Designing a nanobody against a Ruminococcus NusG family protein

How does a binder grip a surface where greasy side chains sit right beside charged ones? Covering nonpolar groups releases water and is generally favorable, but burying a charge or a polar group is costly unless the binder supplies a partner for it. This site, on a transcription termination/antitermination NusG family protein from Ruminococcus, poses that problem across a helix and its neighboring strands and loops.

The target sequence: MWYALRCSSGEAVDILQLSRRFITKGKIQDIFTFTFDRMKRYQGQWHIENALMFPNYIFLESKDEDINSDELKQCWDFVKAEDVPNTLFKVLPEEERFLRSLCDSSHHLKLSRGYICDGITHIDEGPLRGLECYIRKIDRHKRMARLEVPLHYVNNTMWAGLEIFYKS

The starting nanobody: QVQLVETGGGLVQAGGSLRLSCATSGFTSGLYTEGWYRQAPGKERELVASILVFGRLYYADSVKGRFTISRDNAKNTISLEMNSLKPDDTAVYYCNIESVNSPRDNNWGQGTQVTVSS

Folding the sequences together gives this model.
């Protein structure tokens, strides 16, 4: 069972990495975040780097038991109170299935490739294939797409890597 | 594969200083943290200091104000400057790199012994 935790202050990824070092076992089986392929150009070449899909969120995987707010507060006593994740969302089964189908076992979303013809986006390769209807903006220069997906805890917004190799 | 080599350990009197260095080889891309851990005899390995994903620094309470972690990207080194050393700082010190996506692929060096005599 997955939970999404919103961090209102500080870098969520930093809290994530510290949490892995200090949270003792119990109900929590894993603490993770989602990443995607972002292309960047330097030294005359394109490179693929990891970027955060949900920069303000940490995800928890628990045993089949519910986690209450008191148990969560104890998990982060090693950080300043303002950096403690302040909002807990239970990830719905359909949302979990969507993310598991989209990302690999390391919660990583690989680069997709496609083309634009007559204003219509077509995805040929990668995990965005079949999700064209969720694409709201494409930044061809940065090789990224903004999607609006049915995830109730992240303002329905998700970023992904997308390379458009042709536009007519 | 990233390889890590710690240097700079030794014997020092209480109140003294040491500088540990960790030479990294192999390219690390993506999102990761870098850190120094220590393990005293009969105790579990513990986090001492870390450079977090976007550069924020973390220090354990027991070393805050006395230790400084830094990175030199040109030399591919991670350093731990240790001042005002105490006998309780006696341990084997390890550097480590931990990936955000693959935490089980931790990279450890062999460690360097620091001994603080009273």
């Amino acid at each position: 069972m997955w939970y999404a935790l919103r961090c209102s202050s500080g870098e969520a990824v930093d809290i994530l990495q510290l949490s892995r070092r200090f949270i003792t076992k119990g109900k929590i089986q894993d603490i993770f975040t989602f990443t995607f392929d972002r292309m960047k150009r330097y030294q005359g070449q394109w490179h693929i780097e990891n970027a955060l899909m949900f920069p303000n969120y940490i995800f928890l995987e628990s045993k089949d038991e519910d986690i209450n707010s008191d148990e969560l507060k104890q998990c982060w006593d090693f950080v300043k109170a303002e950096d403690v994740p302040n909002t807990l969302f239970k990830v719905l089964p359909e949302e979990e299935r969507f993310l598991r189908s989209l990302c690999d076992s390391s919660h990583h979303l690989k680069l997709s490739r496609g083309y634009i013809c007559d204003g219509i986006t077509h995805i040929d390769e990668g995990p965005l294939r079949g999700l064209e209807c969720y694409i709201r903006k494409i930044d061809r220069h940065k090789r990224m797409a903004r999607l609006e997906v049915p995830l109730h805890y992240v303002n329905n917004t998700m970023w992904a890597g997308l390379e458009i190799f042709y536009k007519s | 594969q990233v390889q890590l080599v710690e240097t700079g350990g030794g014997l020092v009197q209480a109140g003294g200083s040491l500088r540990l260095s960790c030479a990294t080889s192999g390219f690390t891309s993506g999102l990761y943290t870098e850190g120094w851990y220590r393990q005293a005899p009969g105790k579990e390995r513990e986090l001492v200091a870390s450079i977090l994903v976007f550069g924020r620094l973390y220090y354990a309470d027991s070393v805050k104000g006395r230790f400084t972690i830094s990175r030199d990207n040109a030399k591919n080194t991670i350093s731990l400057e240790m001042n005002s050393l105490k006998p309780d700082d006696t341990a084997v010190y390890y550097c480590n790199i931990e990936s955000v996506n693959s935490p089980r692929d931790n990279n450890w060096g062999q460690g360097t012994q620091v001994t603080v005599s009273s």

Every structure and outcome here is a computed prediction, and none comes from an assay. Residues are numbered sequentially along each chain, without an antibody numbering scheme. The nanobody's binding loops are CDR1, CDR2 and CDR3. Each design makes one or two swaps in the incumbent, the best binder so far, and is compared with it.

1. Glu98Asn: keep or toss? Toss; predicted binding is far worse, and the starting design remains the incumbent. Glu98, in CDR3, forms a salt bridge with the target's Arg21 and a backbone hydrogen bond to its Gln17. Asparagine is shorter and neutral, so it cannot pair charges with an arginine. The variant has no reliable docked position to inspect, but the missing charge is a likely cause.

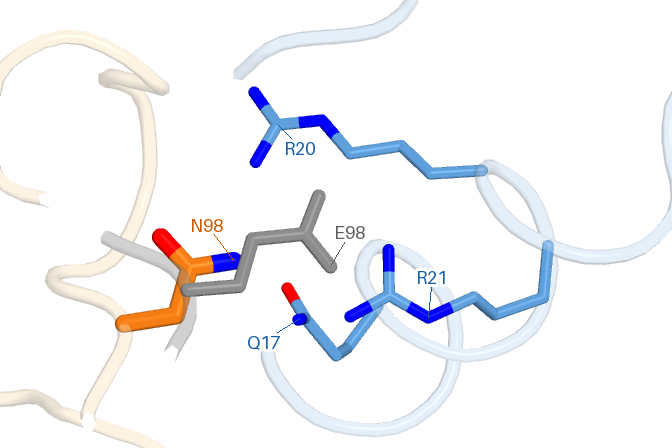
Glu98Asn near the target's Gln17, Arg20 and Arg21, with the old side chain gray, the new one orange and target residues blue. Only one of the repeated predictions is pictured each time, with dashes for its possible hydrogen bonds; only those that persist from model to model count as bonds in the text.

2. Is the Pro103Ile variant predicted to outperform the incumbent at binding? Yes, by a wide margin, and it takes over. Pro103, in CDR3, rests against the target's Arg20. Isoleucine keeps that contact, packs against the target's Asp30 as well, and makes a backbone hydrogen bond to it. Proline has no backbone NH and restricts the chain, so replacing it plausibly lets the loop settle onto this strand. The interface also shifts elsewhere: the binder's Glu98 gains a salt bridge with the target's Arg20, and its Leu31 reaches the target's Ala51, while backbone bonds to the target's Asp14 and Gln17 disappear.

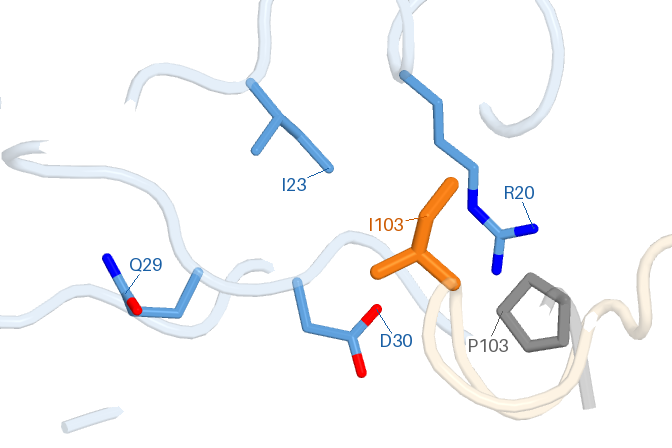
Pro103Ile with the target's Arg20, Ile23, Gln29 and Asp30.

3. Compared with the incumbent, does the Ile103Leu version have improved predicted binding? No, it declines, so isoleucine stays. Leucine makes the same contacts with the target's Arg20 and Asp30, backbone bond included. The only loss is over in CDR2, where Tyr58 leaves the target's Leu18. Isoleucine branches closer to the backbone and favors an extended chain, which may suit this loop, but the local contacts do not explain the difference.

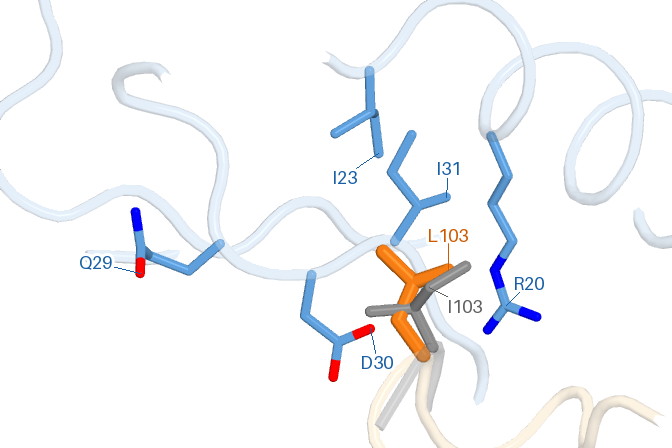
Ile103Leu with the target's Arg20, Ile23, Gln29, Asp30 and Ile31.

4. Do Leu52Asn and Val100Asp together strengthen or weaken the modelled complex? They weaken it greatly, and both are dropped. In the incumbent, Leu52 of CDR2 lies against the target's Asp14 and Gln17. Val100 of CDR3 packs against the target's Thr33 and uses its backbone to bond with that residue and the target's Arg20. The variant finds no convincing placement. Both swaps put polar groups where hydrocarbon was packed, probably at a cost in shedding water, though their shares of the loss cannot be separated.

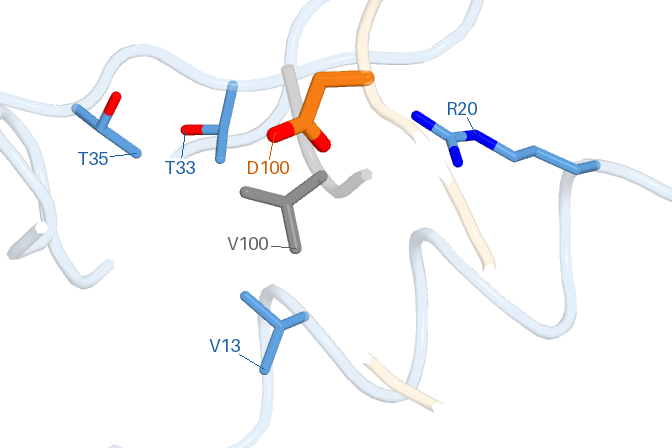
Val100Asp, laid onto the earlier design's pose, with the target's Val13, Arg20, Thr33 and Thr35.

5. Is the variant with Ser29Asn and Val53Ala expected to hold onto the target as well as before? Yes, and even better; it becomes the incumbent. In CDR1, Ser29 leans on the target's Glu49, whereas Asn29 forms a backbone-to-backbone hydrogen bond with the target's Asn50. In CDR2, Val53 packs against the target's Val13, which the smaller alanine only grazes. A new bond along the strand could help, and so could less bulk beside the helix. This design alone cannot tell us which matters.

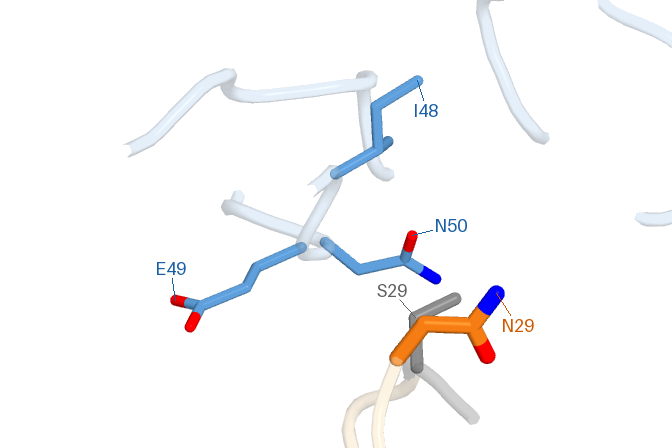
Ser29Asn with the target's Ile48, Glu49 and Asn50.

6. With Thr33Ser and Ser102Thr, is the binder predicted to bind more tightly or more loosely than the incumbent? Neither; it binds about as well, and the swaps are not carried forward. The binder's position 33, in CDR1, just brushes the target's Gln17 with either side chain. Position 102, in CDR3, keeps its hydrogen bond to the target's Asp30. Each swap removes or adds a methyl group while preserving a hydroxyl, which fits the unchanged contacts.

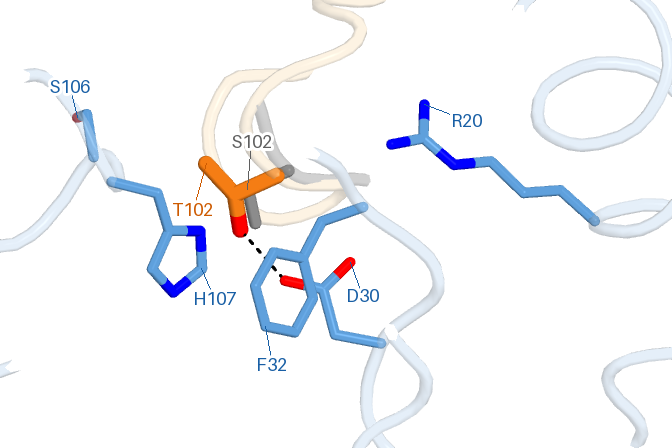
Ser102Thr with the target's Arg20, Asp30, Phe32, Ser106 and His107.

7. Thr33Ser with Asn106Thr: keep or toss? Keep; predicted binding improves, and this is the new incumbent. The binder's Ser33 again makes only glancing contact with the target's Gln17, and its position 106, in CDR3, has no persistent target contact before or after. The contacts therefore leave the gain unexplained. Threonine might help shape the loop, but neither swap is tested alone.

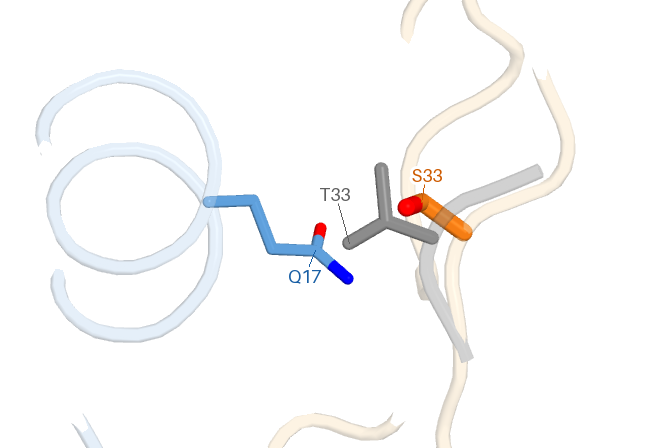
Thr33Ser with the target's Gln17.

8. Does the variant with Phe54Asn and Ser99Asn outperform the incumbent in predicted binding? No, it underperforms and is set aside. Phe54, in CDR2, covers the target's Val13 and Leu52, two nonpolar side chains well suited to an aromatic ring. Asparagine gives up that packing for a hydrogen bond to the target's Asp14, and the binder's Ser33 gains one to the target's Gln17. Position 99, in CDR3, bonds to the target's Arg20 through its backbone either way. The likeliest reading is that the new polar bonds do not repay the lost hydrophobic cover, although Asn99 may also contribute.

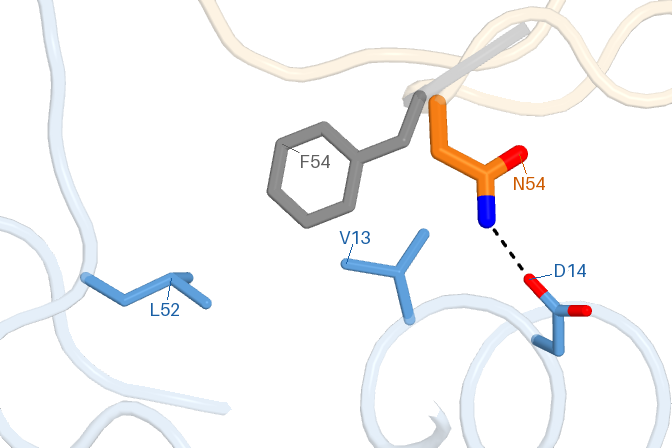
Phe54Asn with the target's Val13, Asp14 and Leu52.

9. Set against the incumbent, does the Asn101Asp version show improved binding in the prediction? No, binding declines, so asparagine stays. Asn101, in CDR3, hydrogen-bonds to the target's Thr35 and to the backbone of its Ser106 and His107. Aspartate keeps the Thr35 bond and the bond from its own backbone to His107, but its side chain now merely packs against Ser106 and His107. The two residues are nearly the same shape, yet only asparagine has an NH2 group to donate to backbone carbonyls, which probably accounts for the difference. The binder's Ser102 also loses its bond to the target's Asp30, and its Phe54 slips off the target's Leu52.

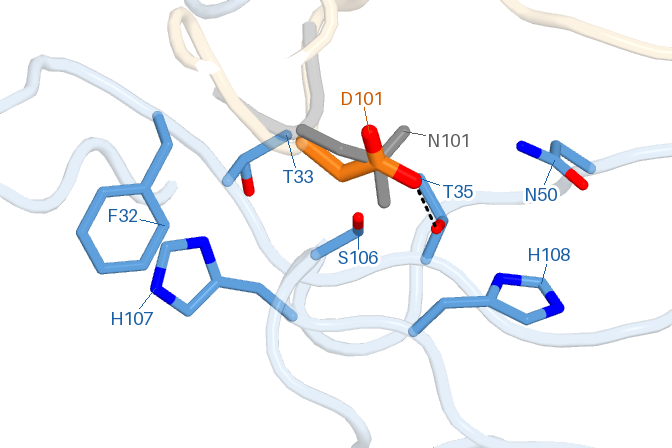
Asn101Asp with the target's Thr33, Thr35, Ser106 and His107.

10. Does pairing Asn101Asp with Ile103Trp strengthen or weaken the predicted complex? It weakens it severely, and the incumbent stands. No dependable arrangement emerges for this variant. Asp101 already does harm alone, but this loss is larger, which suggests that tryptophan adds to it. Its broad double ring may not fit where Ile103 nestles against the target's Arg20 and Asp30.

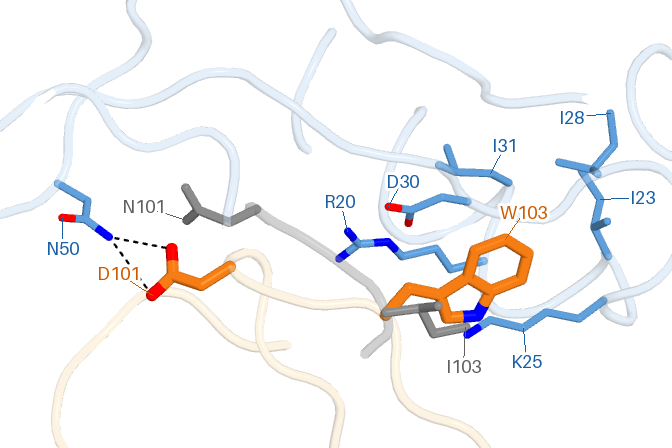
Ile103Trp and Asn101Asp with the target's Arg20, Ile23, Asp30, Ile31 and Asn50.

11. With Tyr58Ser and Ser102Glu, does the modelled binder still hold on as well as before? No, it holds on far less well, and neither swap is kept. Tyr58, in CDR2, packs against the target's Leu18 and Arg21 and hydrogen-bonds to that arginine; serine is probably too short for these jobs. Glu102 would replace the hydroxyl that bonds to the target's Asp30 with a negative charge, inviting repulsion. The variant's position on the target is uncertain, and either swap could be responsible.

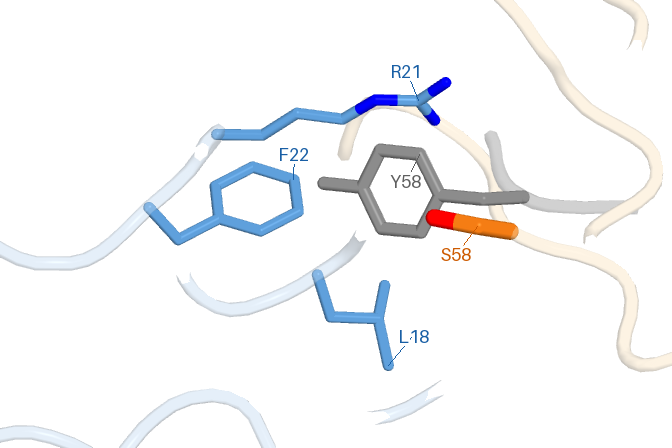
Tyr58Ser with the target's Leu18, Arg21 and Phe22.

12. Is the variant with Phe54Met and Val100Tyr predicted to bind more tightly or more loosely than the incumbent? Much more loosely, so it is discarded. Met54 makes no lasting contact where phenylalanine covers the target's Val13 and Leu52. Tyr100 reaches the target's Val13 and Leu16 and hydrogen-bonds to its Gln17. It keeps the backbone pairing with the target's Thr33, but loses valine's packing there and the backbone bond to the target's Arg20. Meanwhile the binder's Leu31 trades the target's Asn50 and Ala51 for Thr35, and the binder's Leu52 leaves the target's Asp14. The large ring may make its own contacts at its neighbors' expense, though the loss of Phe54 could matter as much.

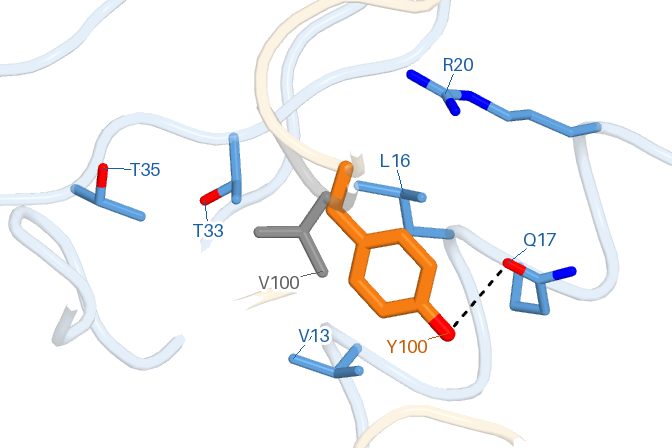
Val100Tyr with the target's Val13, Leu16, Gln17, Arg20, Thr33 and Thr35.

13. Ser102Asn: keep or toss? Toss; computed binding falls sharply. Serine's hydroxyl bonds to the target's Asp30. Asparagine can donate hydrogen bonds too, yet the variant does not settle into a credible complex. Its amide is bulkier and places the donor farther from the backbone, so being polar is apparently not enough here.

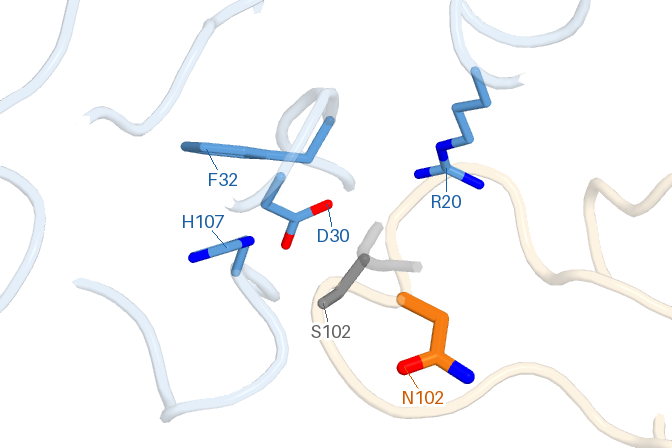
Ser102Asn, laid onto the earlier design's pose, with the target's Arg20, Asp30, Phe32 and His107.

14. Does the Ser102Ala variant outperform the incumbent in modelled binding? No, it falls far short, and serine stays. Alanine is serine without the hydroxyl, so crowding is an unlikely explanation, but it cannot make the side-chain bond to the target's Asp30. Again there is no trustworthy docking. Since threonine is tolerated in design 6, the inference is that this position needs a hydroxyl close to the backbone.

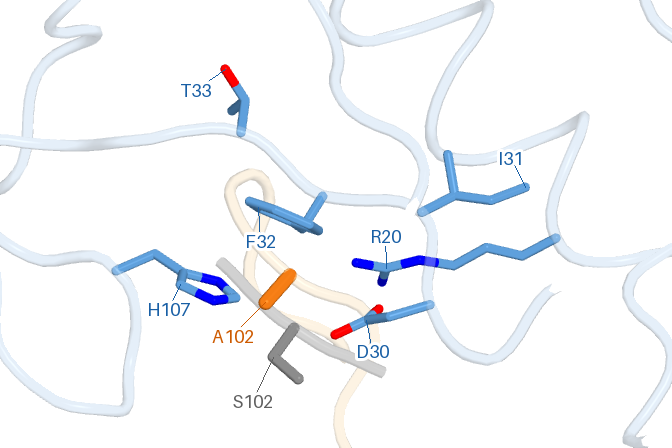
Ser102Ala, laid onto the earlier design's pose, with the target's Arg20, Asp30, Phe32 and His107.

15. Compared with the incumbent, does the Asn29Ser version have improved predicted binding? No, it is on a par, and Asn29 is retained. In the incumbent, Asn29 bonds to the backbone of the target's Ile48 and pairs its own backbone with that of the target's Asn50. Serine only skims Ile48, so those bonds seem to be worth little. This reversal also hints that Val53Ala supplies the gain in design 5, although the binder has changed elsewhere since then.

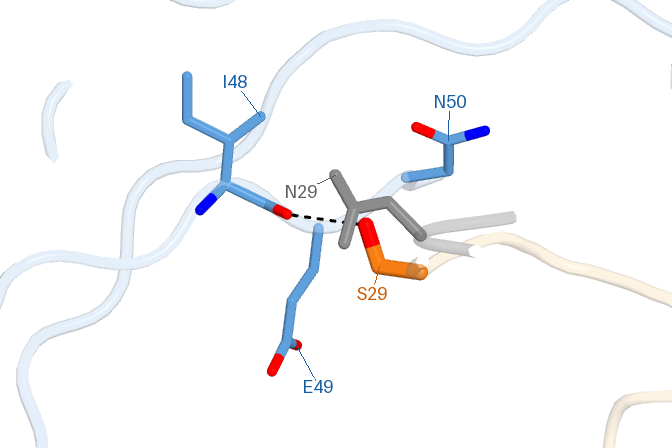
Asn29Ser with the target's Ile48, Glu49 and Asn50.

16. Do Ala53Arg and Glu98Ile strengthen or weaken the computed complex? They weaken it considerably, and both are rejected. Ala53 makes a backbone bond to the target's Gln17; Arg53 makes one to the target's Asp14 instead and packs against its Val13. The binder's Phe54 comes off both Val13 and the target's Leu52, perhaps displaced by its larger neighbor. Ile98 touches the target's Leu16 but gives up glutamate's packing and salt bridge with the target's Arg20. Losing that charge echoes design 1, though the two swaps cannot be judged separately.

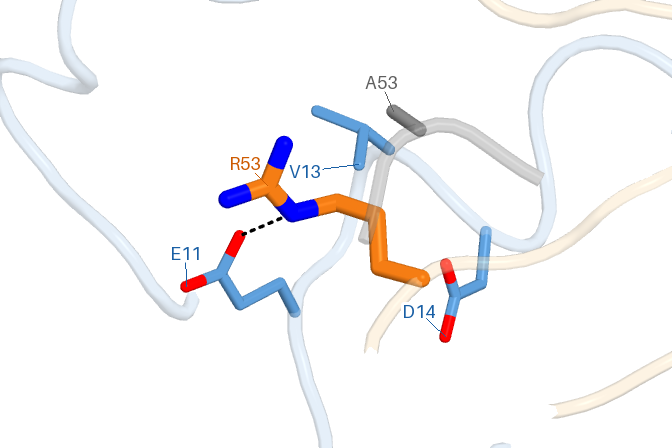
Ala53Arg, with the old binder laid onto the new pose, beside the target's Glu11, Val13 and Asp14.

17. Is the variant with Asn101Leu and Ser102His expected to hold the target as well as before? No, far less well, and the incumbent remains. Leucine cannot make Asn101's side-chain hydrogen bonds to the target's Thr35, Ser106 and His107. Histidine puts a ring where a small hydroxyl meets the target's Asp30. No clear binding mode emerges, and either change could account for that.

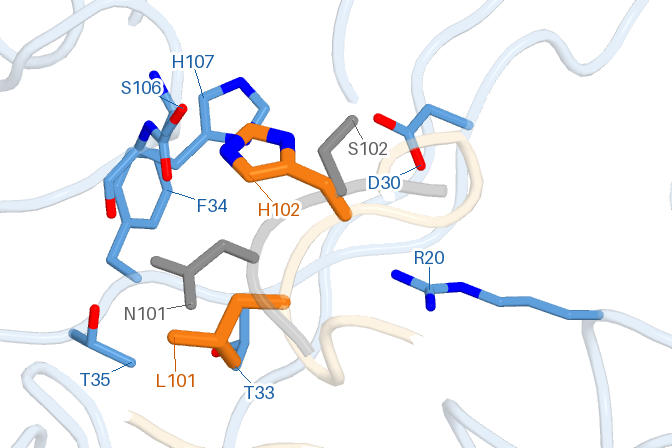
Asn101Leu and Ser102His, laid onto the earlier design's pose, with the target's Asp30, Thr35, Ser106 and His107.

The best overall is design 7, which carries Ser29Asn, Thr33Ser, Val53Ala, Pro103Ile and Asn106Thr. Its interface is modelled with confidence, and it is predicted to bind far better than the starting nanobody.

The final sequence: QVQLVETGGGLVQAGGSLRLSCATSGFTNGLYSEGWYRQAPGKERELVASILAFGRLYYADSVKGRFTISRDNAKNTISLEMNSLKPDDTAVYYCNIESVNSIRDTNWGQGTQVTVSS

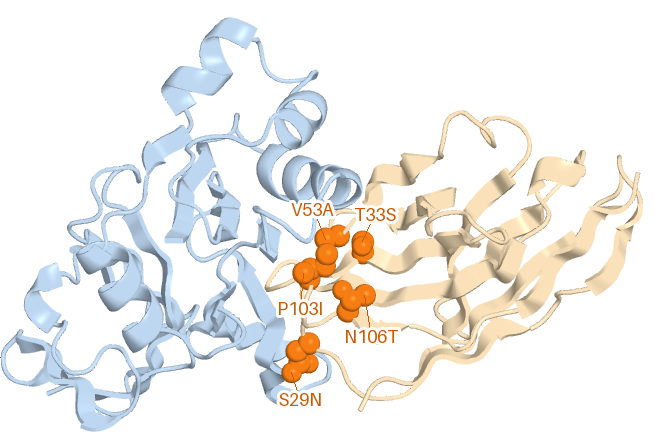
The whole final complex, with the target pale blue, the binder pale orange and the side chains that differ from the start shown as orange spheres.

So what does this target want from a binder? The predictions favor a closely fitted CDR3: glutamate at 98 facing the target's Arg20, a compact valine at 100 against its Thr33, asparagine at 101 bonding to its Thr35 and the backbone of its Ser106 and His107, serine or threonine at 102 for its Asp30, and isoleucine at 103 against its Arg20 and Asp30. The binder's Arg104 also forms salt bridges with the target's Asp30 and Glu61, though no design tests it.

In CDR2, the predictions favor a small residue at 53, Phe54 over the target's Val13 and Leu52, and the binder's Leu52 and Tyr58 along the helix. That evidence, like the case for Val100, is less direct because it comes from paired swaps. The binder's position 29 accepts serine or asparagine. The changes to avoid are removing the charge at 98, the amide at 101 or the hydroxyl at 102, using proline or leucine at 103 and, more tentatively, putting bulky side chains at 53, 100 or 103 or trading nonpolar packing for polar groups.